# A minibinder against a Prevotella DUF7448 protein

A tyrosine at the end of a strand, just before a loop with adjacent cysteines and acidic side chains, is the landmark of this site. The target is a DUF7448 domain-containing protein from Prevotella, possibly just one domain of it, and the binder is a helical minibinder of 91 residues.

Target sequence: MRYENLKITEIGDEYIILENDDKEKLMVSSYHSTDCCEYHYLDFSAVKDMIEDDMLFCIDTEDPMSFFCKVEDFGIRLLPTNNHPISVPGYGSNNGYYNSHIDLIVEDMRFHKEILKIDASECQNIKWR

Starting binder: GPPLNPVLTRDRVKGAMMKALVSGDQEEDLRKARRLFERLGASEASLDAYVNAVRRYLAEVKANPGMTPEEHKAAQDAAYEESVREEARRQ

All structures and outcomes here are computed predictions, unverified by experiment. Each variant makes one substitution in the incumbent, the best binder so far, and is compared with it.

## Helix 4 and the cysteine loop

Does P69M damage the interface, given that the binder's Pro69 only grazes the target's Cys36, Cys37 and Tyr98? No, binding is predicted to hold, and the incumbent stays. Methionine rests against Cys37, while the binder's Pro2 loses touch with the target's Phe111, so any gain may be offset.

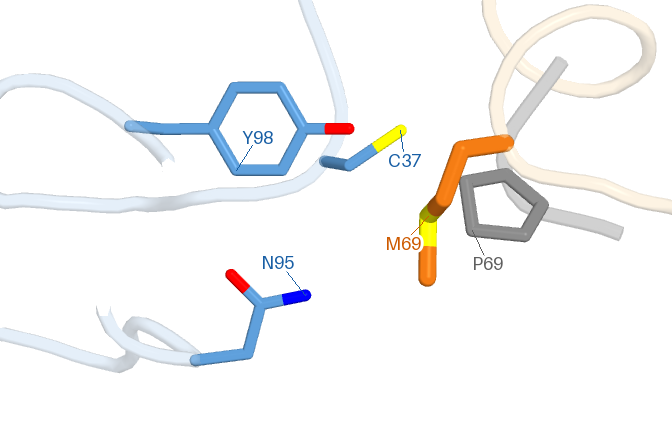
P69M near the target's Cys37, Asn95 and Tyr98, with the old side chain in gray, the new one in orange and target residues in blue. Dashes in these pictures mark polar contacts in a single prediction; some don't hold up in repeat predictions, and the text doesn't count them.

The binder's Lys73 forms a salt bridge with the target's Asp35 and leans on Cys36. Could K73W weaken the interaction? Yes, it is expected to weaken it greatly. The variant cannot be placed reliably on the target, perhaps because a bulky, neutral ring is a poor substitute for a flexible cation beside this acidic loop.

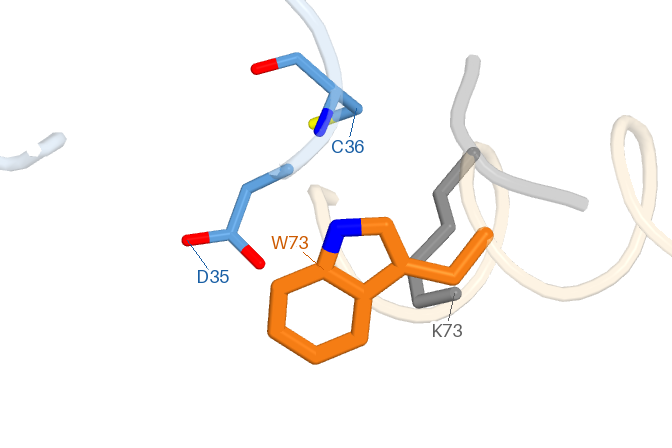
K73W beside the target's Asp35 and Cys36.

Would P69L, replacing the proline that skims the target's cysteines and Tyr98, loosen the binder's grip? Yes, the modelled grip loosens. Leucine sits against Cys37 and Tyr98, so the contacts do not explain the loss. Its branched shape may fit less easily than methionine's flexible chain.

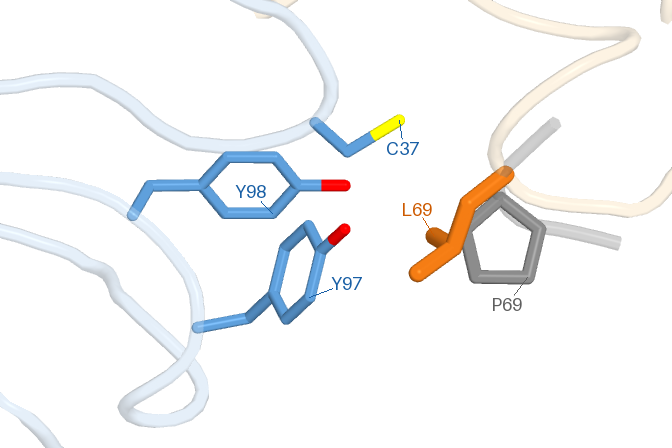
P69L with the target's Cys37, Tyr97 and Tyr98.

## Charged side chains on helices 1 and 2

On helix 1, the binder's Lys19 pairs with the target's Glu14. Does K19N harm the interface? Yes, predicted binding suffers, and no dependable bound arrangement emerges. Asparagine is shorter and uncharged, so it presumably cannot replace the salt bridge.

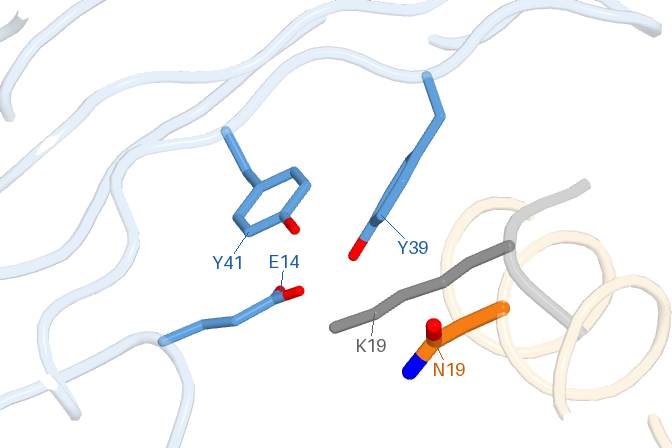
K19N near the target's Glu14, Tyr39 and Tyr41.

Could R35Y weaken the interaction by replacing the helix 2 arginine that forms a salt bridge with the target's Glu10? Yes, the predicted loss is large. The variant's position on the target becomes uncertain, which suggests that an aromatic ring cannot stand in for the positive charge.

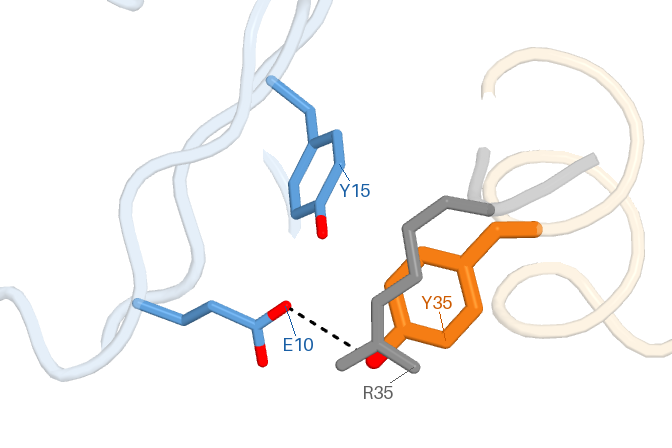
R35Y with the target's Glu10 and Tyr15.

The binder's Arg10 only brushes the target's Thr34. Would the R10A variant lose grip? Yes, its modelled grip is far looser, with no convincing placement on the target. So faint a contact does not explain this. The arginine may support the binder's own fold or add general attraction to an acidic target.

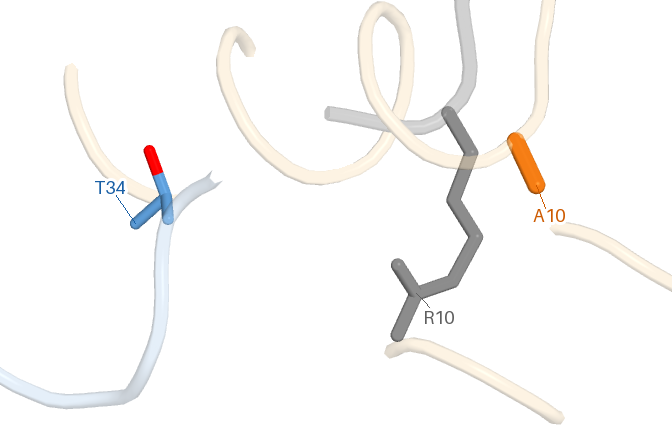
R10A beside the target's Thr34.

## Along helix 1

Does L8R damage the interface where the binder's Leu8 lies against the target's landmark Tyr31? No, it is predicted to benefit binding, and this variant becomes the incumbent. Arginine keeps the Tyr31 contact and adds a salt bridge to the target's Glu114, which probably outweighs its closeness to the positive Lys117. Other contacts shift too: the binder's Arg12 gives up a salt bridge with the target's Glu107 and gains a hydrogen bond to the backbone of Ser30, and the binder's Lys19 picks up the target's Asp13.

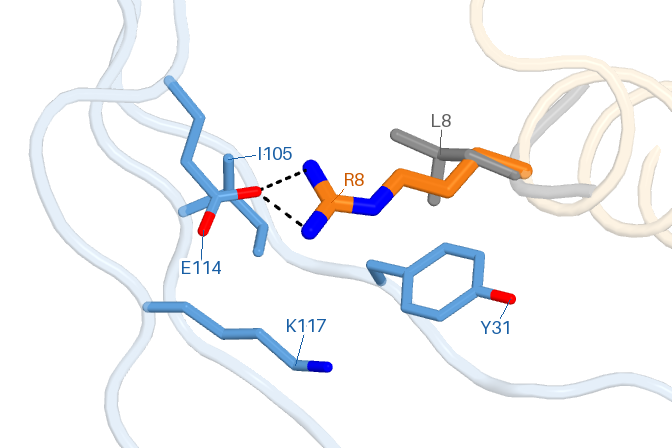
L8R among the target's Tyr31, Ile105, Glu114 and Lys117.

With the binder's Lys19 now pairing with both Asp13 and Glu14 of the target, could K19S weaken the interaction? Yes, it is expected to. Serine touches the target's Tyr39 but engages neither acid. Like asparagine, it seems to lack the necessary reach and charge.

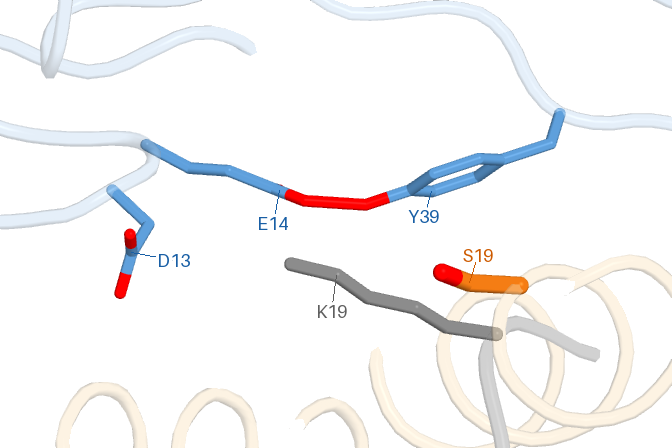
K19S with the target's Asp13, Glu14 and Tyr39.

The binder's Val22 rests on the target's Tyr39. Would V22H cost it grip? No, the predicted grip tightens, and V22H joins L8R in the incumbent. Histidine leaves Tyr39 and makes only glancing contact with the target's Arg129, while the binder's Lys73 settles against the target's Asp35. These contacts offer no clear reason for the gain.

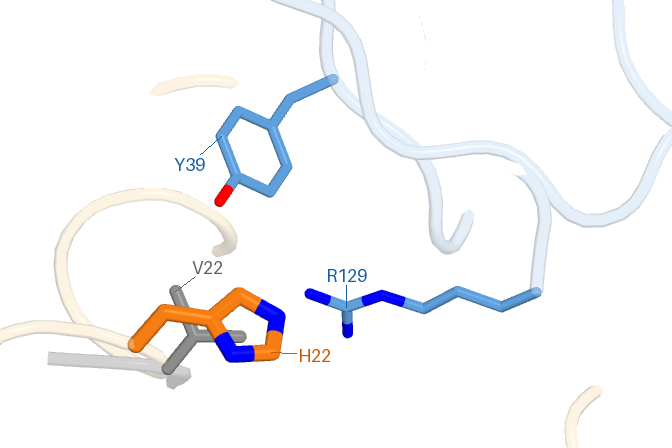
V22H near the target's Tyr39 and Arg129.

## Helices 1 and 2 against the target's strands

The binder's Arg39 forms a salt bridge with the target's Glu10 and lies across Tyr15, Ile17, Met27 and Met109, close to the positive Lys25. Does R39N harm the interface? No, computed binding improves, and the incumbent now carries L8R/V22H/R39N. Asparagine hydrogen-bonds to Glu10 and Tyr15 and still touches Ile17 and both methionines, while the binder's Arg8 gains contact with the target's Ile105. A compact, neutral amide probably serves the polar partners here without being repelled by Lys25.

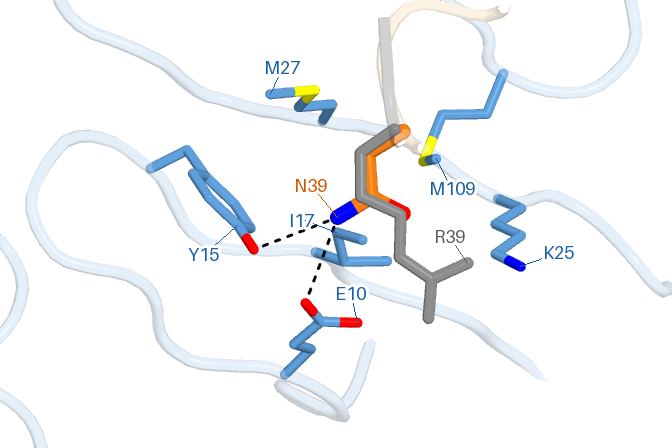
R39N among the target's Glu10, Tyr15, Ile17, Lys25, Met27 and Met109.

Could D11W weaken the interaction, given that the binder's Asp11 hydrogen-bonds to the target's Tyr31 and nestles against Ser33 and Thr34? Yes, the prediction is a severe weakening. Tryptophan touches the same residues but loses the hydrogen bond. Contacts change elsewhere in both directions, with the binder's Lys14 leaving the target's Thr34 and its Arg8 reaching the target's Glu107. A large ring likely fits poorly in this polar spot.

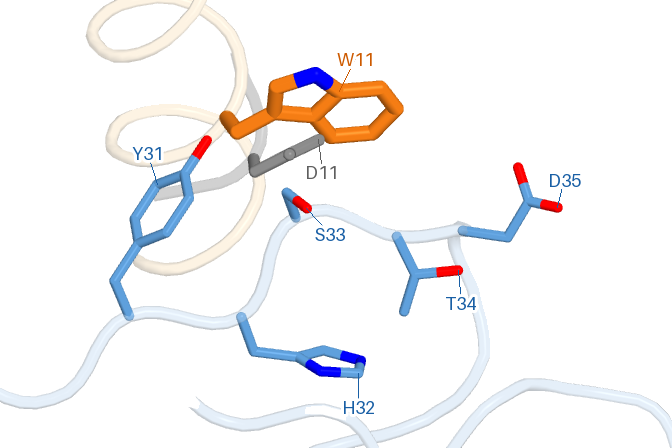
D11W beside the target's stretch from Tyr31 to Asp35.

Would the binder lose grip with K19R, which replaces the lysine bridging the target's Asp13 and Glu14? Yes, the modelled grip slackens. Arginine keeps the Glu14 salt bridge and hydrogen-bonds to the target's Tyr39, but it lets go of Asp13. Positive charge alone appears insufficient, and lysine's slimmer tip may be better placed to serve both acids.

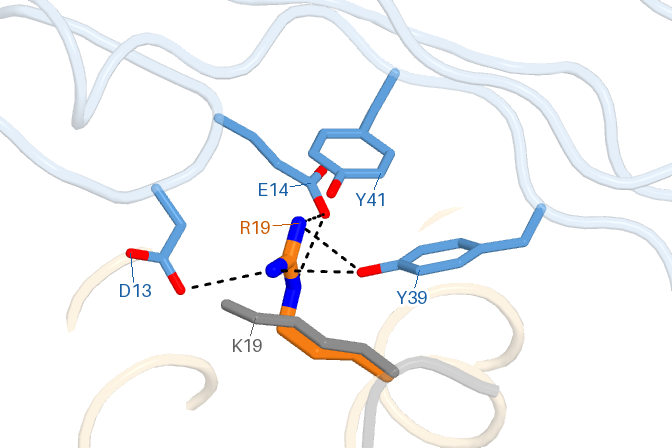
K19R with the target's Asp13, Glu14, Tyr39 and Tyr41.

Does K19P, at that same lysine between the target's Asp13 and Glu14, damage the interface? Yes, predicted binding suffers badly. Proline makes no lasting contact with the target, and the binder's Asp11 and Lys14 both come away from the target's Thr34. Besides removing the salt bridges, proline may distort helix 1, since it cannot donate a backbone hydrogen bond.

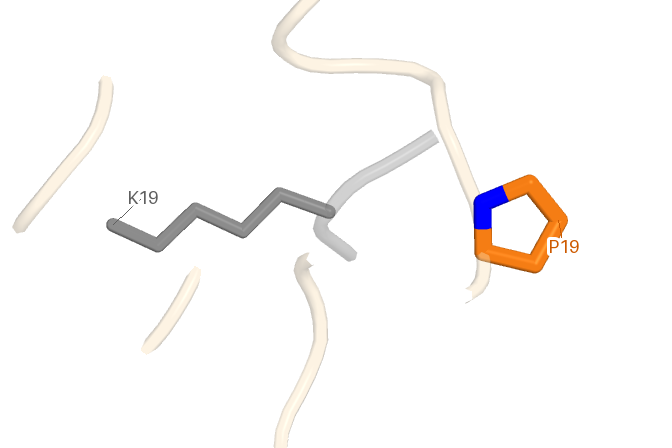
K19P, with the old binder laid onto the new pose and no target residue close enough to draw.

The binder's Arg8 lies against the target's Tyr31 and Ile105 and pairs with Glu114, near Lys117. Could R8N weaken the interaction? Yes, weaker binding is expected. Asparagine stays on Tyr31 and hydrogen-bonds to it, but loses Ile105 and Glu114. As the comparison with leucine also suggests, this position seems to reward a side chain that reaches past the tyrosine to the acid.

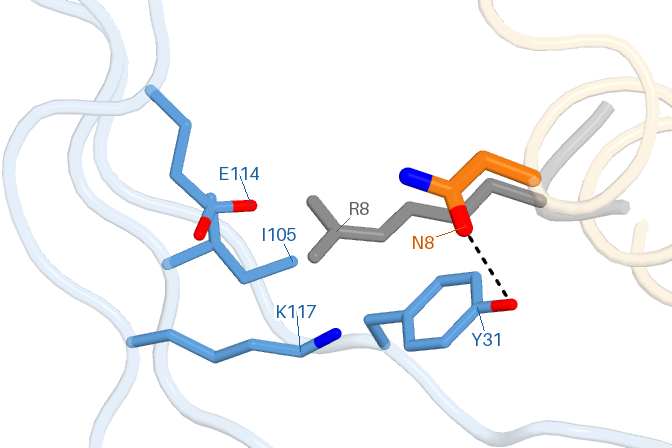
R8N with the target's Tyr31, Ile105, Glu114 and Lys117.

## Helix 2 beside Glu10 and Asp13

Would R35N loosen the grip that the binder's Arg35 has through its salt bridge to the target's Glu10? Yes, the predicted grip loosens. Asparagine merely skims the target's Tyr15. The amide that suits binder position 39 is apparently too short to engage Glu10 from here.

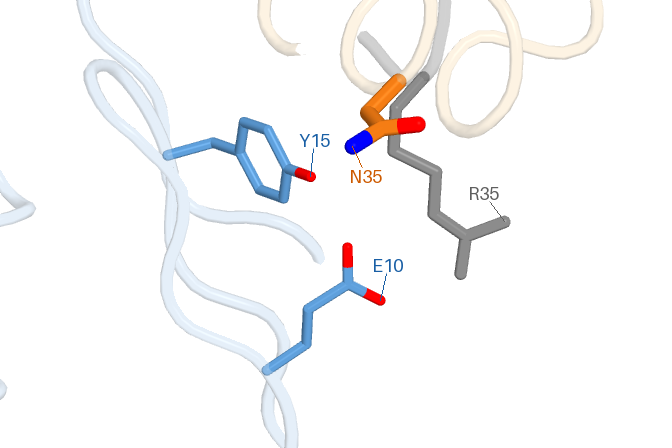
R35N near the target's Glu10 and Tyr15.

Does R35E hurt the interface by putting an acid in place of that arginine paired with the target's Glu10? Yes, the computed damage is heavy, and the binder finds no trustworthy position. Glutamate removes the salt bridge and would presumably repel its former partner.

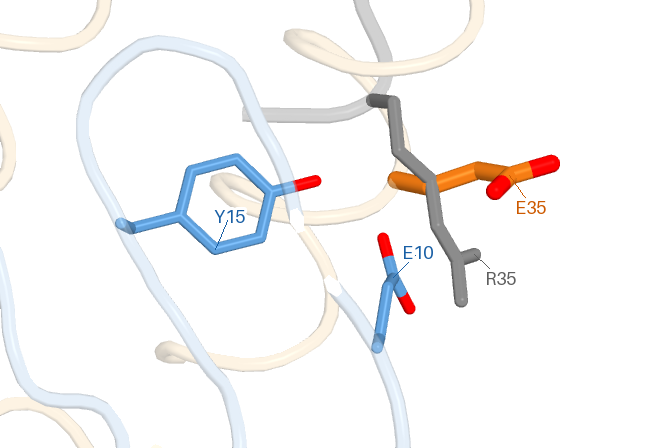
R35E, with the variant laid onto the earlier design's pose, near the target's Glu10 and Tyr15.

Could R35M, which offers a long, neutral chain in place of the arginine bound to the target's Glu10, weaken the interaction? Yes, it is predicted to weaken it sharply. Methionine makes only faint contact with Glu10 and Tyr15. Taken together, the substitutions here suggest that length without positive charge is not enough.

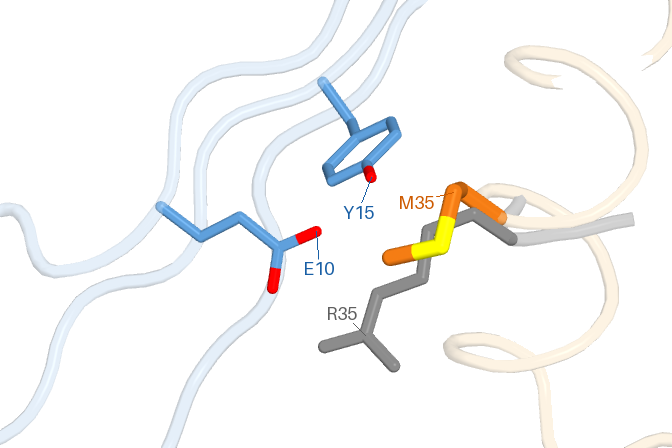
R35M with the target's Glu10 and Tyr15.

The binder's Lys32 touches the target's Asp13 and forms a salt bridge with it. Would the K32E variant lose grip? Yes, the modelled grip loosens. Glutamate hydrogen-bonds to the backbone of Asp13 but brings a like charge close to its side chain, and the binder's Lys19 loses its salt bridge to the target's Glu14. Repulsion and lost charge pairs probably outweigh the new bond.

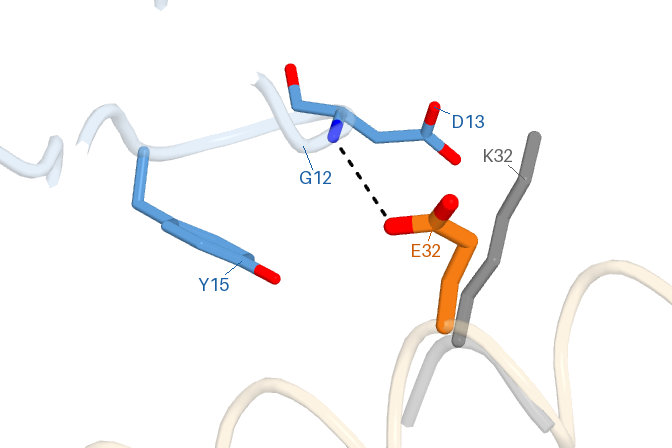
K32E near the target's Gly12, Asp13 and Tyr15.

## The assembled interface

The best design overall is L8R/V22H/R39N. It is predicted to bind far better than the starting binder, and its interface is modelled with confidence.

Final binder: GPPLNPVRTRDRVKGAMMKALHSGDQEEDLRKARRLFENLGASEASLDAYVNAVRRYLAEVKANPGMTPEEHKAAQDAAYEESVREEARRQ

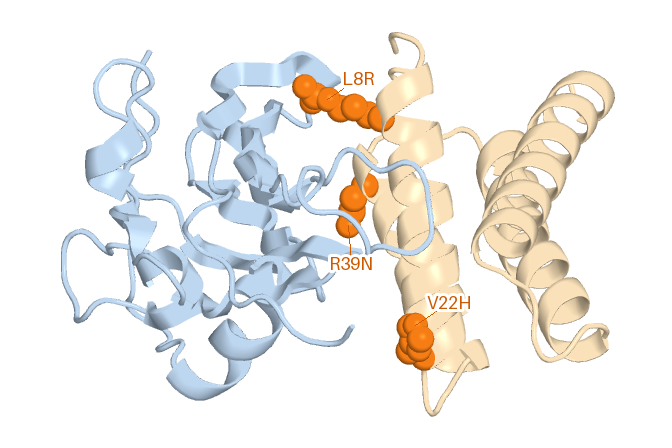
The whole final complex, with the target in pale blue, the binder in pale orange and the side chains that differ from the start as orange spheres.

What does this target want from a binder? The predictions favor positive side chains matched to its acids: binder Arg8 across Tyr31 to Glu114, Lys19 at Asp13 and Glu14, Lys32 at Asp13, and Arg35 at Glu10. They also favor small polar binder residues where hydrogen bonds are available, with Asp11 at the target's Tyr31 and Asn39 at its Glu10 and Tyr15.

Lys73 is worth keeping beside the cysteine loop. The binder's Arg10 and His22 are also favored, though their contacts do not show why. The binder's Met18, Leu36 and Leu40 supply hydrophobic contact, and its Arg12 and Lys14 supply hydrogen bonds, but no variant tests them.

The predictions argue against tryptophan at binder positions 11 and 73, leucine at 69, acids at 32 and 35, and neutral replacements for Arg35. They also discourage an arginine at 39, near the target's Lys25, and every replacement tried for Lys19, proline most of all.